Antibody Fv variants against small ribosomal subunit protein uS15

A surface that mixes charged side chains, nonpolar patches and exposed backbone asks an antibody to cover the nonpolar parts without leaving polar groups buried and unpaired. This site on small ribosomal subunit protein uS15 posed that problem across its helices and an adjoining loop.

Target sequence: MSVTAERKAQIIKEFATVEGDTGSPEVQVAILTERINNLTEHFKDHKKDNHSRRGLLALVSSRRSLLDYLKKKDEARYTKLIGALGIRR

Starting Fv sequences: VH: QVQLVQSGAEVKKPGASVKVSCKASGYTFNLYPIHWVRQAPGQGLEWMGWIQPTSGNTNYAQKVQGRVTMTADTSTSTAYMDLRSLRSDDTAVYYCARHDYKHGIDVWGQGTTVTVSS VL: DIVMTQTPLSLSVTPGQPASISCKSSQSVQVSPGFNLLYWYLQKPGQPPQLLIYEASNRFSGVPDRFSGSGSGTDFTLKISRVEAEDVGIYYCMQFLNLLATFGQGTKVEIK

Here is the predicted structure of the unmutated complex.
């Protein structure tokens, strides 16, 4: 359930906090969100795929950790990011 | 160029439902929430809610909670707002608008007039 | 809900003169120092709204520098240094705290 190179490049362009940003929490969270959404769609048709379910849980945990880090470091950036990605608490 | 094009005007009777569409182009539709805002004749702007197209997450204004459903079809880059149990005070122009990461609500559709009359 | 109160509700301005619009929120819309979830929109006659100012003080792309926003917390101001004919319309403030938006009532600006 990878994100294509073209899709990843577009996400980086849209969520970069500065020119050339490929690794900020915003970019990482946006990429993780896309991966989570793709994998969640997979499970609508493959509910017994436990290997992929463990992968989904890991992605969700990683996103939560990055969001928690960002909120502690910079509440303004966190607030903008959850608004732009439609992430409810 | 980013563009939101909405469906045409609707005339409805009280008690009916209306579904307004909002087709996006010029950007990655599924990454950004779509807001819905209405404006009754001679009145100000009233926010109705937003939808995140990929996750389906929504947040609705309390005034319309229970009567509105917002949906999105990422394959056609189209958002929808379905308002049920229409009343005469739902007569308004309905706008969709995109939520950009940096600027918030930055691009608006042209508006859809919904008239509710007996 | 956070109530946004604009004053005045109507403003008639001689061309070339300044205009000032106040927006007060019932609760602080400041998330952190220097970061307020406050936005200004202009709705010209017969058009949808357009973004002027984001995060209290930043001009959106293409917005002339005669427009400026200021304030923090609960008190915000939009200023037009020299009103032009194209500035006619209804100005709205909006807040977006807690992923919920509310608009002010609007301020109609006219040329006299």
């Amino acid at each position: 359930m990878s994100v294509t190179a073209e899709r990843k490049a577009q996400i980086i362009k849209e969520f970069a906090t500065v020119e050339g940003d490929t690794g900020s929490p915003e970019v990482q969270v946006a990429i993780l969100t896309e991966r989570i959404n793709n994998l969640t769609e997979h499970f609508k048709d493959h509910k017994k795929d436990n290997h992929s379910r463990r992968g989904l849980l890991a992605l969700v945990s990683s996103r939560r950790s990055l969001l928690d880090y960002l909120k502690k470091k910079d509440e303004a950036r966190y607030t903008k990011l959850i608004g732009a990605l439609g992430i409810r608490r | 160029q980013v563009q939101l094009v909405q469906s045409g005007a609707e005339v409805k009777k009280p008690g009916a439902s209306v579904k307004v569409s909002c087709k996006a182009s010029g950007y990655t539709f599924n990454l950004y929430p779509i807001h819905w805002v209405r404006q009754a004749p001679g009145q100000g702007l009233e926010w109705m809610g937003w939808i995140q197209p990929t996750s389906g997450n929504t947040n609705y204004a309390q005034k319309v909670q229970g009567r509105v459903t917002m949906t999105a079809d990422t394959s056609t880059s189209t958002a929808y707002m379905d308002l049920r149990s229409l009343r005469s005070d739902d007569t308004a122009v309905y706008y969709c608008a995109r939520h950009d990461y940096k600027h918030g609500i930055d691009v608006w559709g042209q508006g859809t007039t919904v008239t509710v009359s007996s | 809900d956070i109530v946004m109160t604009q004053t005045p509700l109507s403003l008639s301005v001689t061309p070339g003169q300044p205009a000032s619009i106040s927006c007060k929120s019932s609760q602080s819309v400041q998330v952190s120092p220097g970061f307020n979830l406050l936005y200004w929109y202009l709705q010209k006659p017969g058009q949808p709204p357009q973004l002027l100012i984001y995060e209290a003080s930043n001009r959106f792309s293409g917005v002339p520098d005669r427009f400026s926003g200021s304030g923090s917390g609960t008190d915000f101001t939009l200023k037009i240094s020299r009103v032009e004919a194209e500035d006619v319309g209804i100005y709205y403030c909006m807040q977006f705290l807690n992923l919920l938006a509310t608009f002010g009532q609007g301020t109609k600006v006219e040329i006299k």

Residues were numbered sequentially along each chain. All effects on binding were predictions, obtained by scoring interfaces that were themselves computed, and nothing was measured.

In the starting model, CDR-H1 lay against target Ile11, Glu14 and Phe15, CDR-H2 followed the target loop from Gly86 to Arg88, and CDR-H3 and the light chain met the helix bearing target Lys80. Each design was made from the best one so far, called the working design, and compared with it.

Design 1. The heavy-chain mutation P33Y replaced a CDR-H1 proline that rested against target Ala84. The design scored below the starting Fv, which remained the working design. No reliable pose emerged, so the tyrosine's contacts were unknown. A large aromatic ring may have needed more room than this helix end offered.

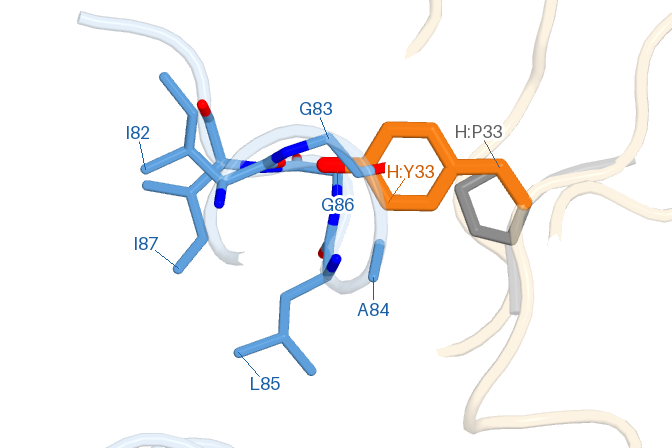
Heavy-chain P33Y is laid onto the earlier pose near target Gly83, Ala84 and Leu85, with the old side chain gray, the new one orange and target residues blue. Only one of the repeated predictions is pictured each time, with dashes for its possible hydrogen bonds; the text counts only contacts that most of the models share.

Design 2. Heavy-chain Q52S shortened a CDR-H2 glutamine that lay against target Gly86. This design scored below the working design and was set aside. It could not be placed on the target with confidence. In these surroundings, serine may have been too short to replace the glutamine's contact with the loop.

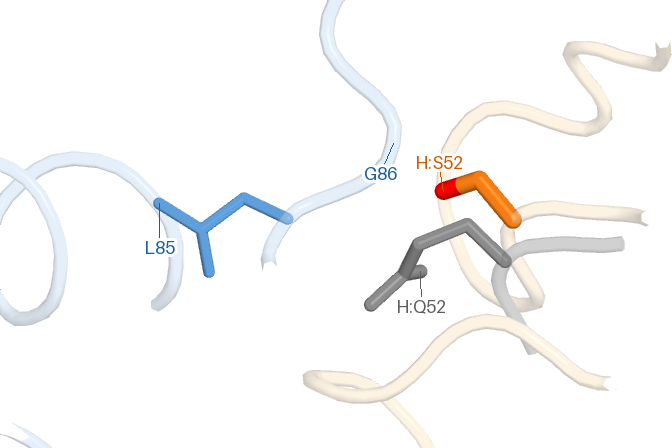
Heavy-chain Q52S is shown beside target Leu85 and Gly86.

Design 3. Heavy-chain N30Y and T58D were made together. Asn30 in CDR-H1 had only grazed target Arg7 and Glu34, while the backbone of Thr58 in CDR-H2 hydrogen-bonded to target Arg88. The pair scored about level with the working design and was not kept. Tyr30 hydrogen-bonded to Arg7 and Glu34, and Asp58 added a salt bridge to Arg88 while retaining the backbone bond. These polar contacts may only have repaid the cost of shedding water, although opposing effects of the two mutations could not be excluded.

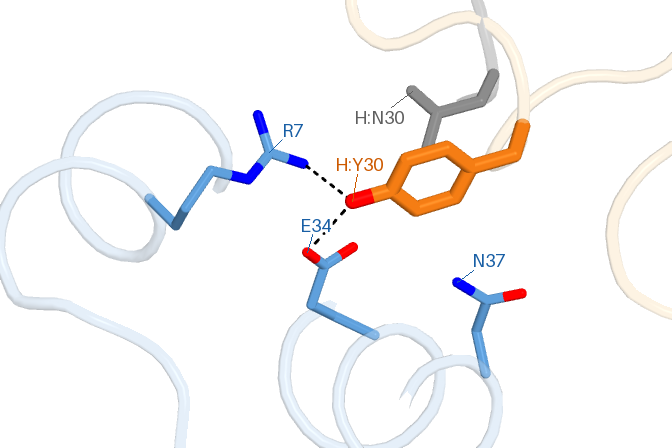
Heavy-chain N30Y is shown with target Arg7, Glu34 and Asn37.

Design 4. Light-chain V31F put an aromatic ring in place of a CDR-L1 valine nestled against target Glu75 and Thr79. It scored below the working design, and valine stayed. No dependable pose was obtained, but a side chain already lying against a helix plausibly had little room to grow.

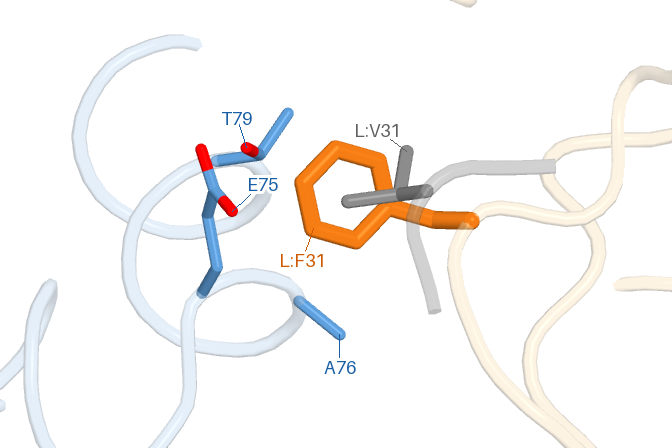
Light-chain V31F appears beside target Glu75, Ala76 and Thr79.

Design 5. Heavy-chain T54G removed a CDR-H2 side chain that leaned on target Asn37. The result scored above the working design and replaced it. Gly54 scarcely reached Asn37, but hydrogen bonds appeared elsewhere: heavy-chain Thr28 to target Gln10, heavy-chain Asn30 to target Glu34, and heavy-chain Gln52 to the backbone of target Leu85. Losing the branched side chain, or gaining glycine's backbone freedom, probably let the neighbouring loops settle against the target.

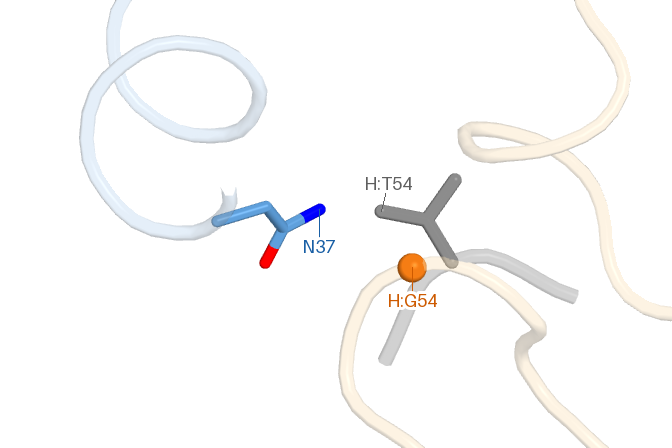
Heavy-chain T54G is shown next to target Asn37.

Design 6. Heavy-chain Y101E changed a CDR-H3 tyrosine that contacted target Phe15, Glu26, Lys80, Leu81 and Ala84 and hydrogen-bonded to Glu26. The design scored far below the working design and was dropped. It gave no trustworthy pose. Glutamate presumably failed to cover the nonpolar surface under the ring, and would also have brought a negative charge close to Glu26.

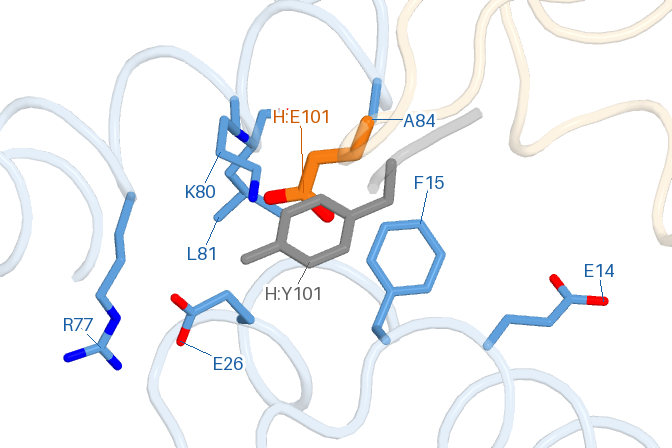
Heavy-chain Y101E is laid onto the earlier pose among target Phe15, Glu26, Lys80, Leu81 and Ala84.

Design 7. Heavy-chain T58I altered the threonine whose backbone bonded to target Arg88. It scored about the same as the working design, which kept threonine. Ile58 preserved the bond, as expected for a main-chain contact, suggesting that this side chain mattered little. Hydrogen bonds from heavy-chain Thr28 to target Gln10 and heavy-chain Asn30 to target Arg7 disappeared without evident cost.

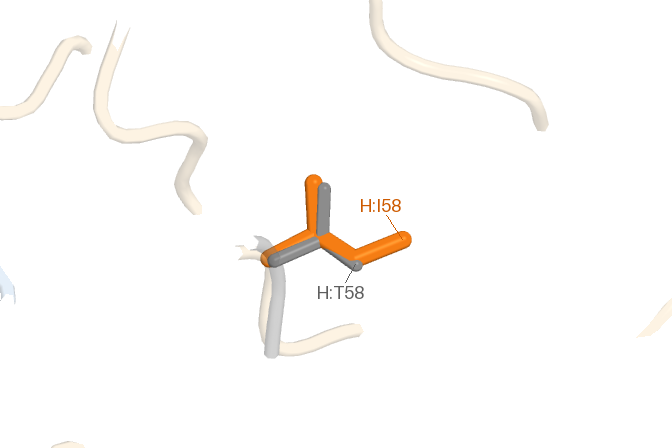
Heavy-chain T58I is shown with no target residue near enough to be drawn.

Design 8. Heavy-chain T28S was combined with heavy-chain H99N. Thr28 in CDR-H1 had hydrogen-bonded to target Gln10 and Glu14, and His99 in CDR-H3 had rested on target Gly83 and Ala84. The combination scored on a par with the working design and was not adopted. Ser28 kept those bonds and also reached target Arg7, whereas Asn99 made only faint contact and heavy-chain Tyr101 lost its bond to target Glu26. Gains and losses may have cancelled, or each may have been minor.

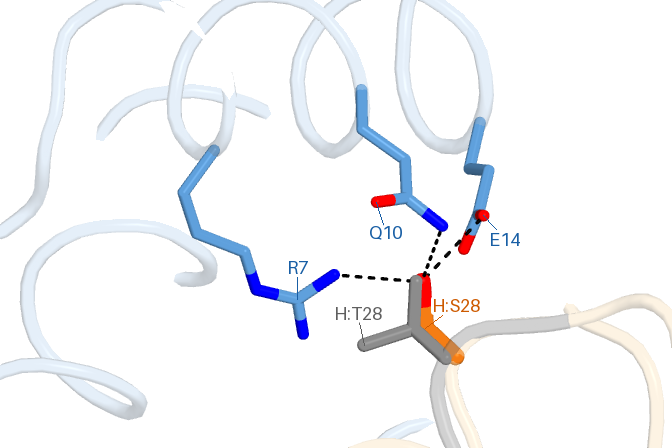
Heavy-chain T28S appears with target Arg7, Gln10 and Glu14.

Design 9. Heavy-chain Q52S was made again, now alongside heavy-chain Gly54. Here Gln52 touched target Leu85 and Gly86 and hydrogen-bonded to the Leu85 backbone. The design scored roughly level with the working design, so glutamine remained. Ser52 kept both the backbone bond and the Gly86 contact. Only T54G distinguished this from design 2, suggesting that glycine let the loop approach closely enough for a short side chain to serve.

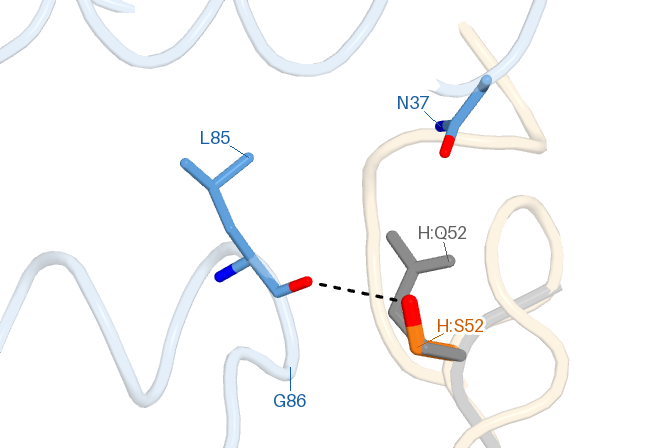
Heavy-chain Q52S is shown with target Asn37, Leu85 and Gly86.

Design 10. Heavy-chain H99N, on its own, replaced the histidine lying over target Gly83 and Ala84. It scored about even with the working design and was not carried forward. Asn99 merely brushed those residues, while heavy-chain Asn30 traded its bonds to target Arg7 and Glu34 for a backbone bond to target Asn37. The histidine's packing apparently contributed little.

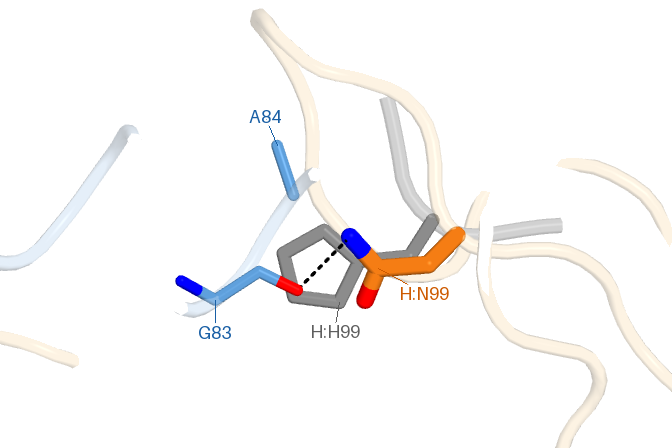
Heavy-chain H99N is shown beside target Gly83 and Ala84.

Design 11. Light-chain V31Y substituted tyrosine for the valine against target Glu75 and Thr79. This design scored far below the working design and was discarded. Its pose was too uncertain to supply contacts. Together with design 4, it suggested that aromatic bulk fitted poorly here, with tyrosine's hydroxyl perhaps adding to the crowding.

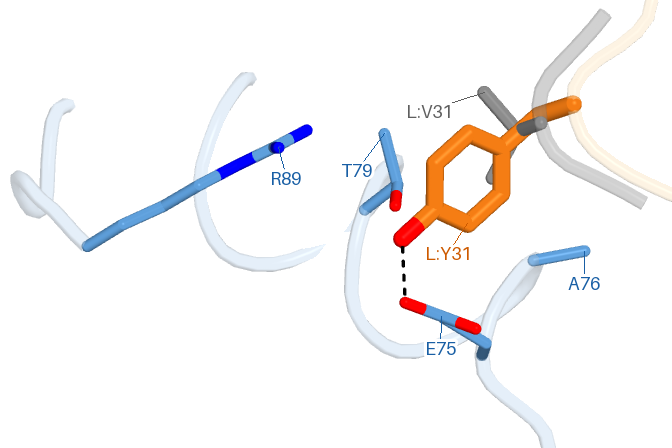
Light-chain V31Y appears with target Glu75, Ala76, Thr79 and Arg89.

Design 12. Heavy-chain Y32H exchanged a CDR-H1 tyrosine that hydrogen-bonded to target Glu14 and lay against both Glu14 and Phe15. Scoring far above the working design, it took over that role. His32 made the same contacts, and neighbouring heavy-chain Leu31 gained contact with Phe15. Heavy-chain Asn30 lost its bond to target Arg7, and light-chain Phe35 lost touch with target Thr79. The smaller ring may have allowed a closer fit while still pairing with the carboxylate, but the contacts did not explain so large a gain.

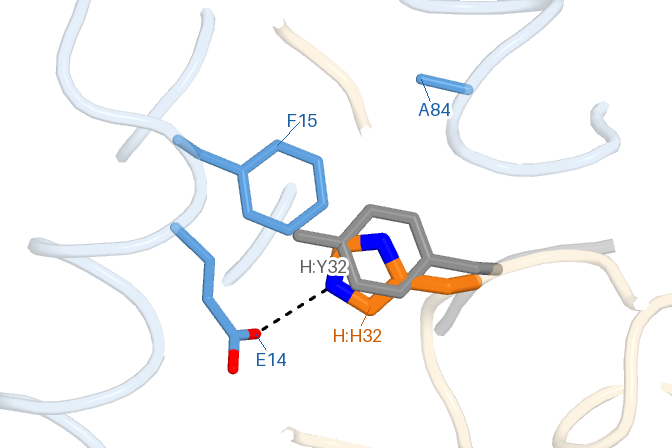
Heavy-chain Y32H is shown with target Glu14, Phe15 and Ala84.

Design 13. Heavy-chain G54H added a side chain where glycine had hardly reached target Asn37. The design scored below the working design, and glycine was retained. His54 pressed against target Thr33 and Asn37 and bonded to the backbone of target Leu85. However, heavy-chain Asn57 lost its bond to target Gly86, and heavy-chain Thr28 and Leu31 lost packing with target Arg7 and Glu34, respectively. As with threonine, a side chain here seemed to make local contact at the expense of the wider fit.

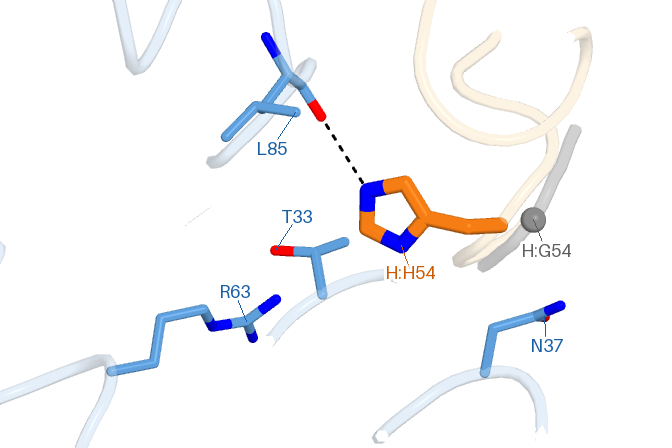
Heavy-chain G54H appears among target Thr33, Asn37, Arg63 and Leu85.

Design 14. Heavy-chain N57D and H99N were paired. Asn57 in CDR-H2 had hydrogen-bonded to the backbone of target Gly86, and His99 had touched target Ala84. The design scored close to the working design, which stood unchanged. Both new residues only skimmed the target, and heavy-chain Tyr101 lost its bond to target Glu26. Aspartate lacks asparagine's amide donor, which could explain the lost Gly86 bond, but that bond appeared dispensable.

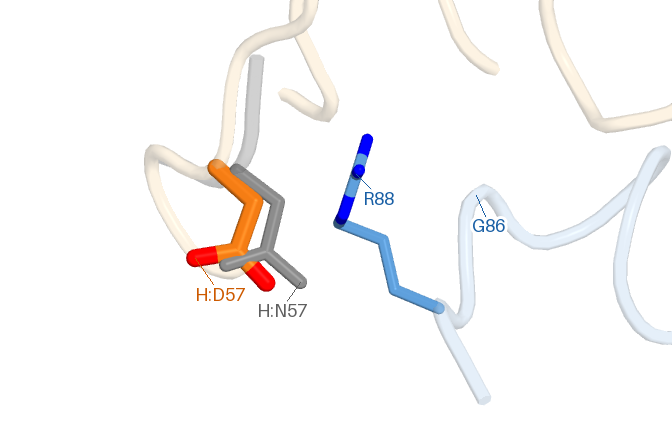
Heavy-chain N57D is shown near target Gly86 and Arg88.

Design 15. Heavy-chain T28I replaced a threonine that touched target Arg7 and bonded to target Glu14 through both side chain and backbone. It scored about level with the working design and was not kept. Ile28 retained the backbone bond and spread across target Arg7, Gln10, Ile11 and Glu14. Broader packing probably made up for the missing hydroxyl.

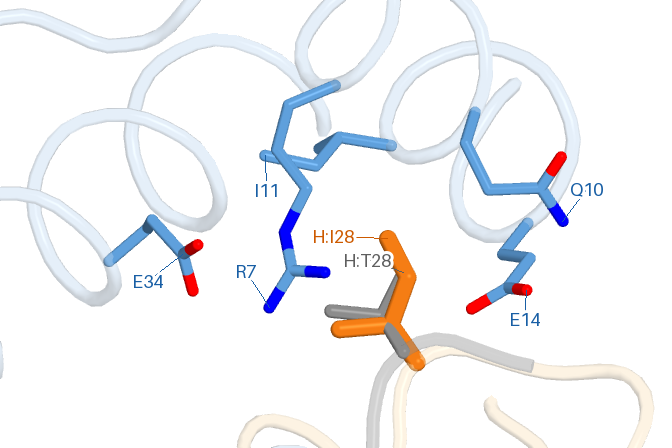
Heavy-chain T28I is shown with target Arg7, Gln10, Ile11 and Glu14.

Design 16. Heavy-chain N30S accompanied heavy-chain N57D. Asn30 had made only glancing contact with target Arg7, Glu34 and Asn37, while Asn57 bonded to the backbone of target Gly86. The pair scored above the working design, and both were carried forward. Ser30 hydrogen-bonded to Glu34, whereas Asp57 had no lasting contact. Heavy-chain Pro33 and light-chain Phe96 gained packing with target Leu85 and Gly83, respectively, although heavy-chain Tyr101 lost its bond to target Glu26. A short hydroxyl donor facing a carboxylate was a plausible source of the gain, but neither mutation was tested alone.

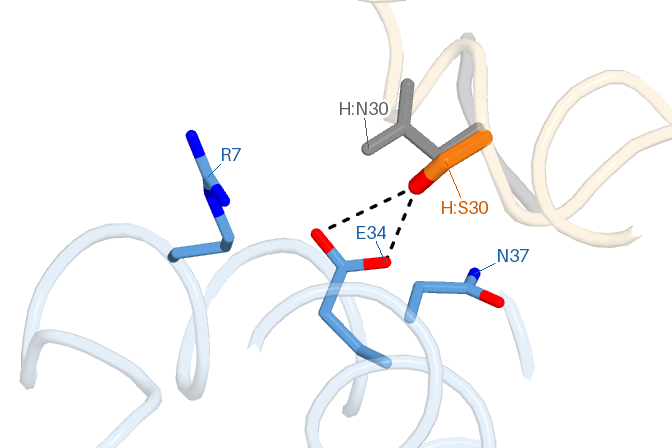
Heavy-chain N30S appears with target Arg7, Glu34 and Asn37.

Design 17. Heavy-chain P33A and Q52S were made together. Pro33 had rested against target Ala84 and Leu85, while Gln52 touched target Leu85 and Gly86 and bonded to the Leu85 backbone. The design scored above the working design and succeeded it. Ala33 formed a backbone-to-backbone hydrogen bond with Ala84, and Ser52 kept the Leu85 bond. Heavy-chain Ser30 gained a bond to target Arg7, and heavy-chain Tyr101 recovered its bond to target Glu26. Unlike proline, alanine has a backbone NH, which may have suited an exposed carbonyl at the helix end. The credit nevertheless belonged to the pair, since P33A was never isolated.

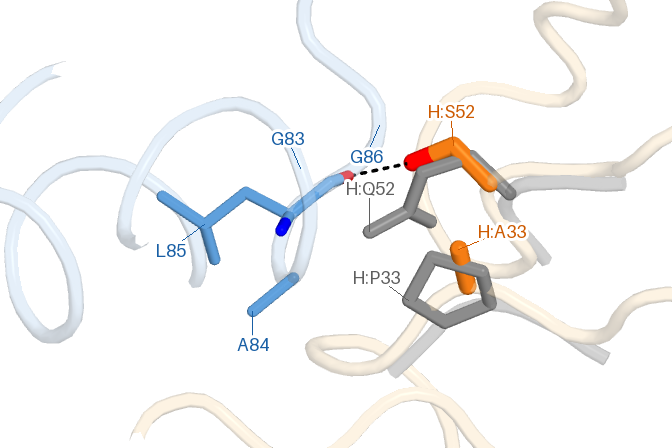
Heavy-chain P33A and Q52S are shown with target Gly83, Ala84, Leu85 and Gly86.

Design 17 was the best overall and scored far above the starting Fv, with a confidently predicted interface. It carried heavy-chain N30S, Y32H, P33A, Q52S, T54G and N57D, and its light chain was unchanged.

Final Fv sequences: VH: QVQLVQSGAEVKKPGASVKVSCKASGYTFSLHAIHWVRQAPGQGLEWMGWISPGSGDTNYAQKVQGRVTMTADTSTSTAYMDLRSLRSDDTAVYYCARHDYKHGIDVWGQGTTVTVSS VL: DIVMTQTPLSLSVTPGQPASISCKSSQSVQVSPGFNLLYWYLQKPGQPPQLLIYEASNRFSGVPDRFSGSGSGTDFTLKISRVEAEDVGIYYCMQFLNLLATFGQGTKVEIK

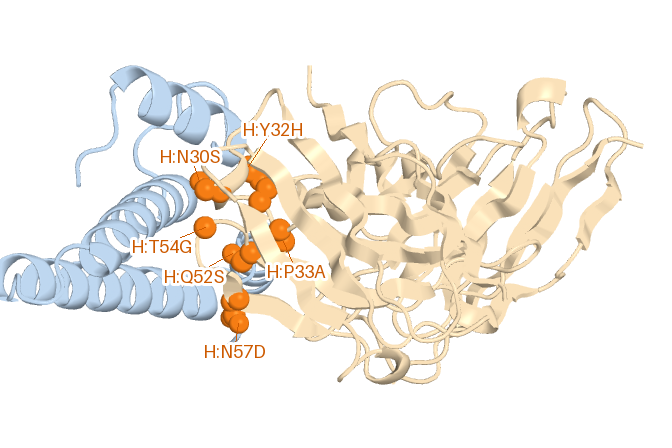
The whole final complex is shown with the target pale blue, the binder pale orange and the side chains that differ from the start as orange spheres.

The predictions favored an aromatic anchor at heavy-chain Tyr101, covering target Phe15, Lys80 and Leu81 with its hydroxyl toward Glu26. Nearby, nonpolar heavy-chain Leu31 lay across target Ile11, Phe15 and Leu85, and heavy-chain His32 was strongly preferred to tyrosine opposite target Glu14. Compact light-chain Val31 suited the helix at target Glu75 and Thr79. Light-chain Phe35 and Glu55 met target Lys80, and heavy-chain Trp50 covered target Gly86 and Arg88, although these residues, like heavy-chain Leu31, were never varied.

Around these contacts, the predictions favored small heavy-chain residues: Gly54, Ser30 facing target Glu34 (introduced with Asp57), and Ala33 with Ser52 along the exposed backbone of target Ala84 and Leu85. Heavy-chain positions 28, 58 and 99 tolerated the substitutions tried, and extra contacts there brought no evident benefit. The changes predicted to weaken binding were aromatic bulk at heavy-chain 33 or light-chain 31, threonine or histidine at heavy-chain 54, serine at heavy-chain 52 while Thr54 remained, and glutamate in place of heavy-chain Tyr101.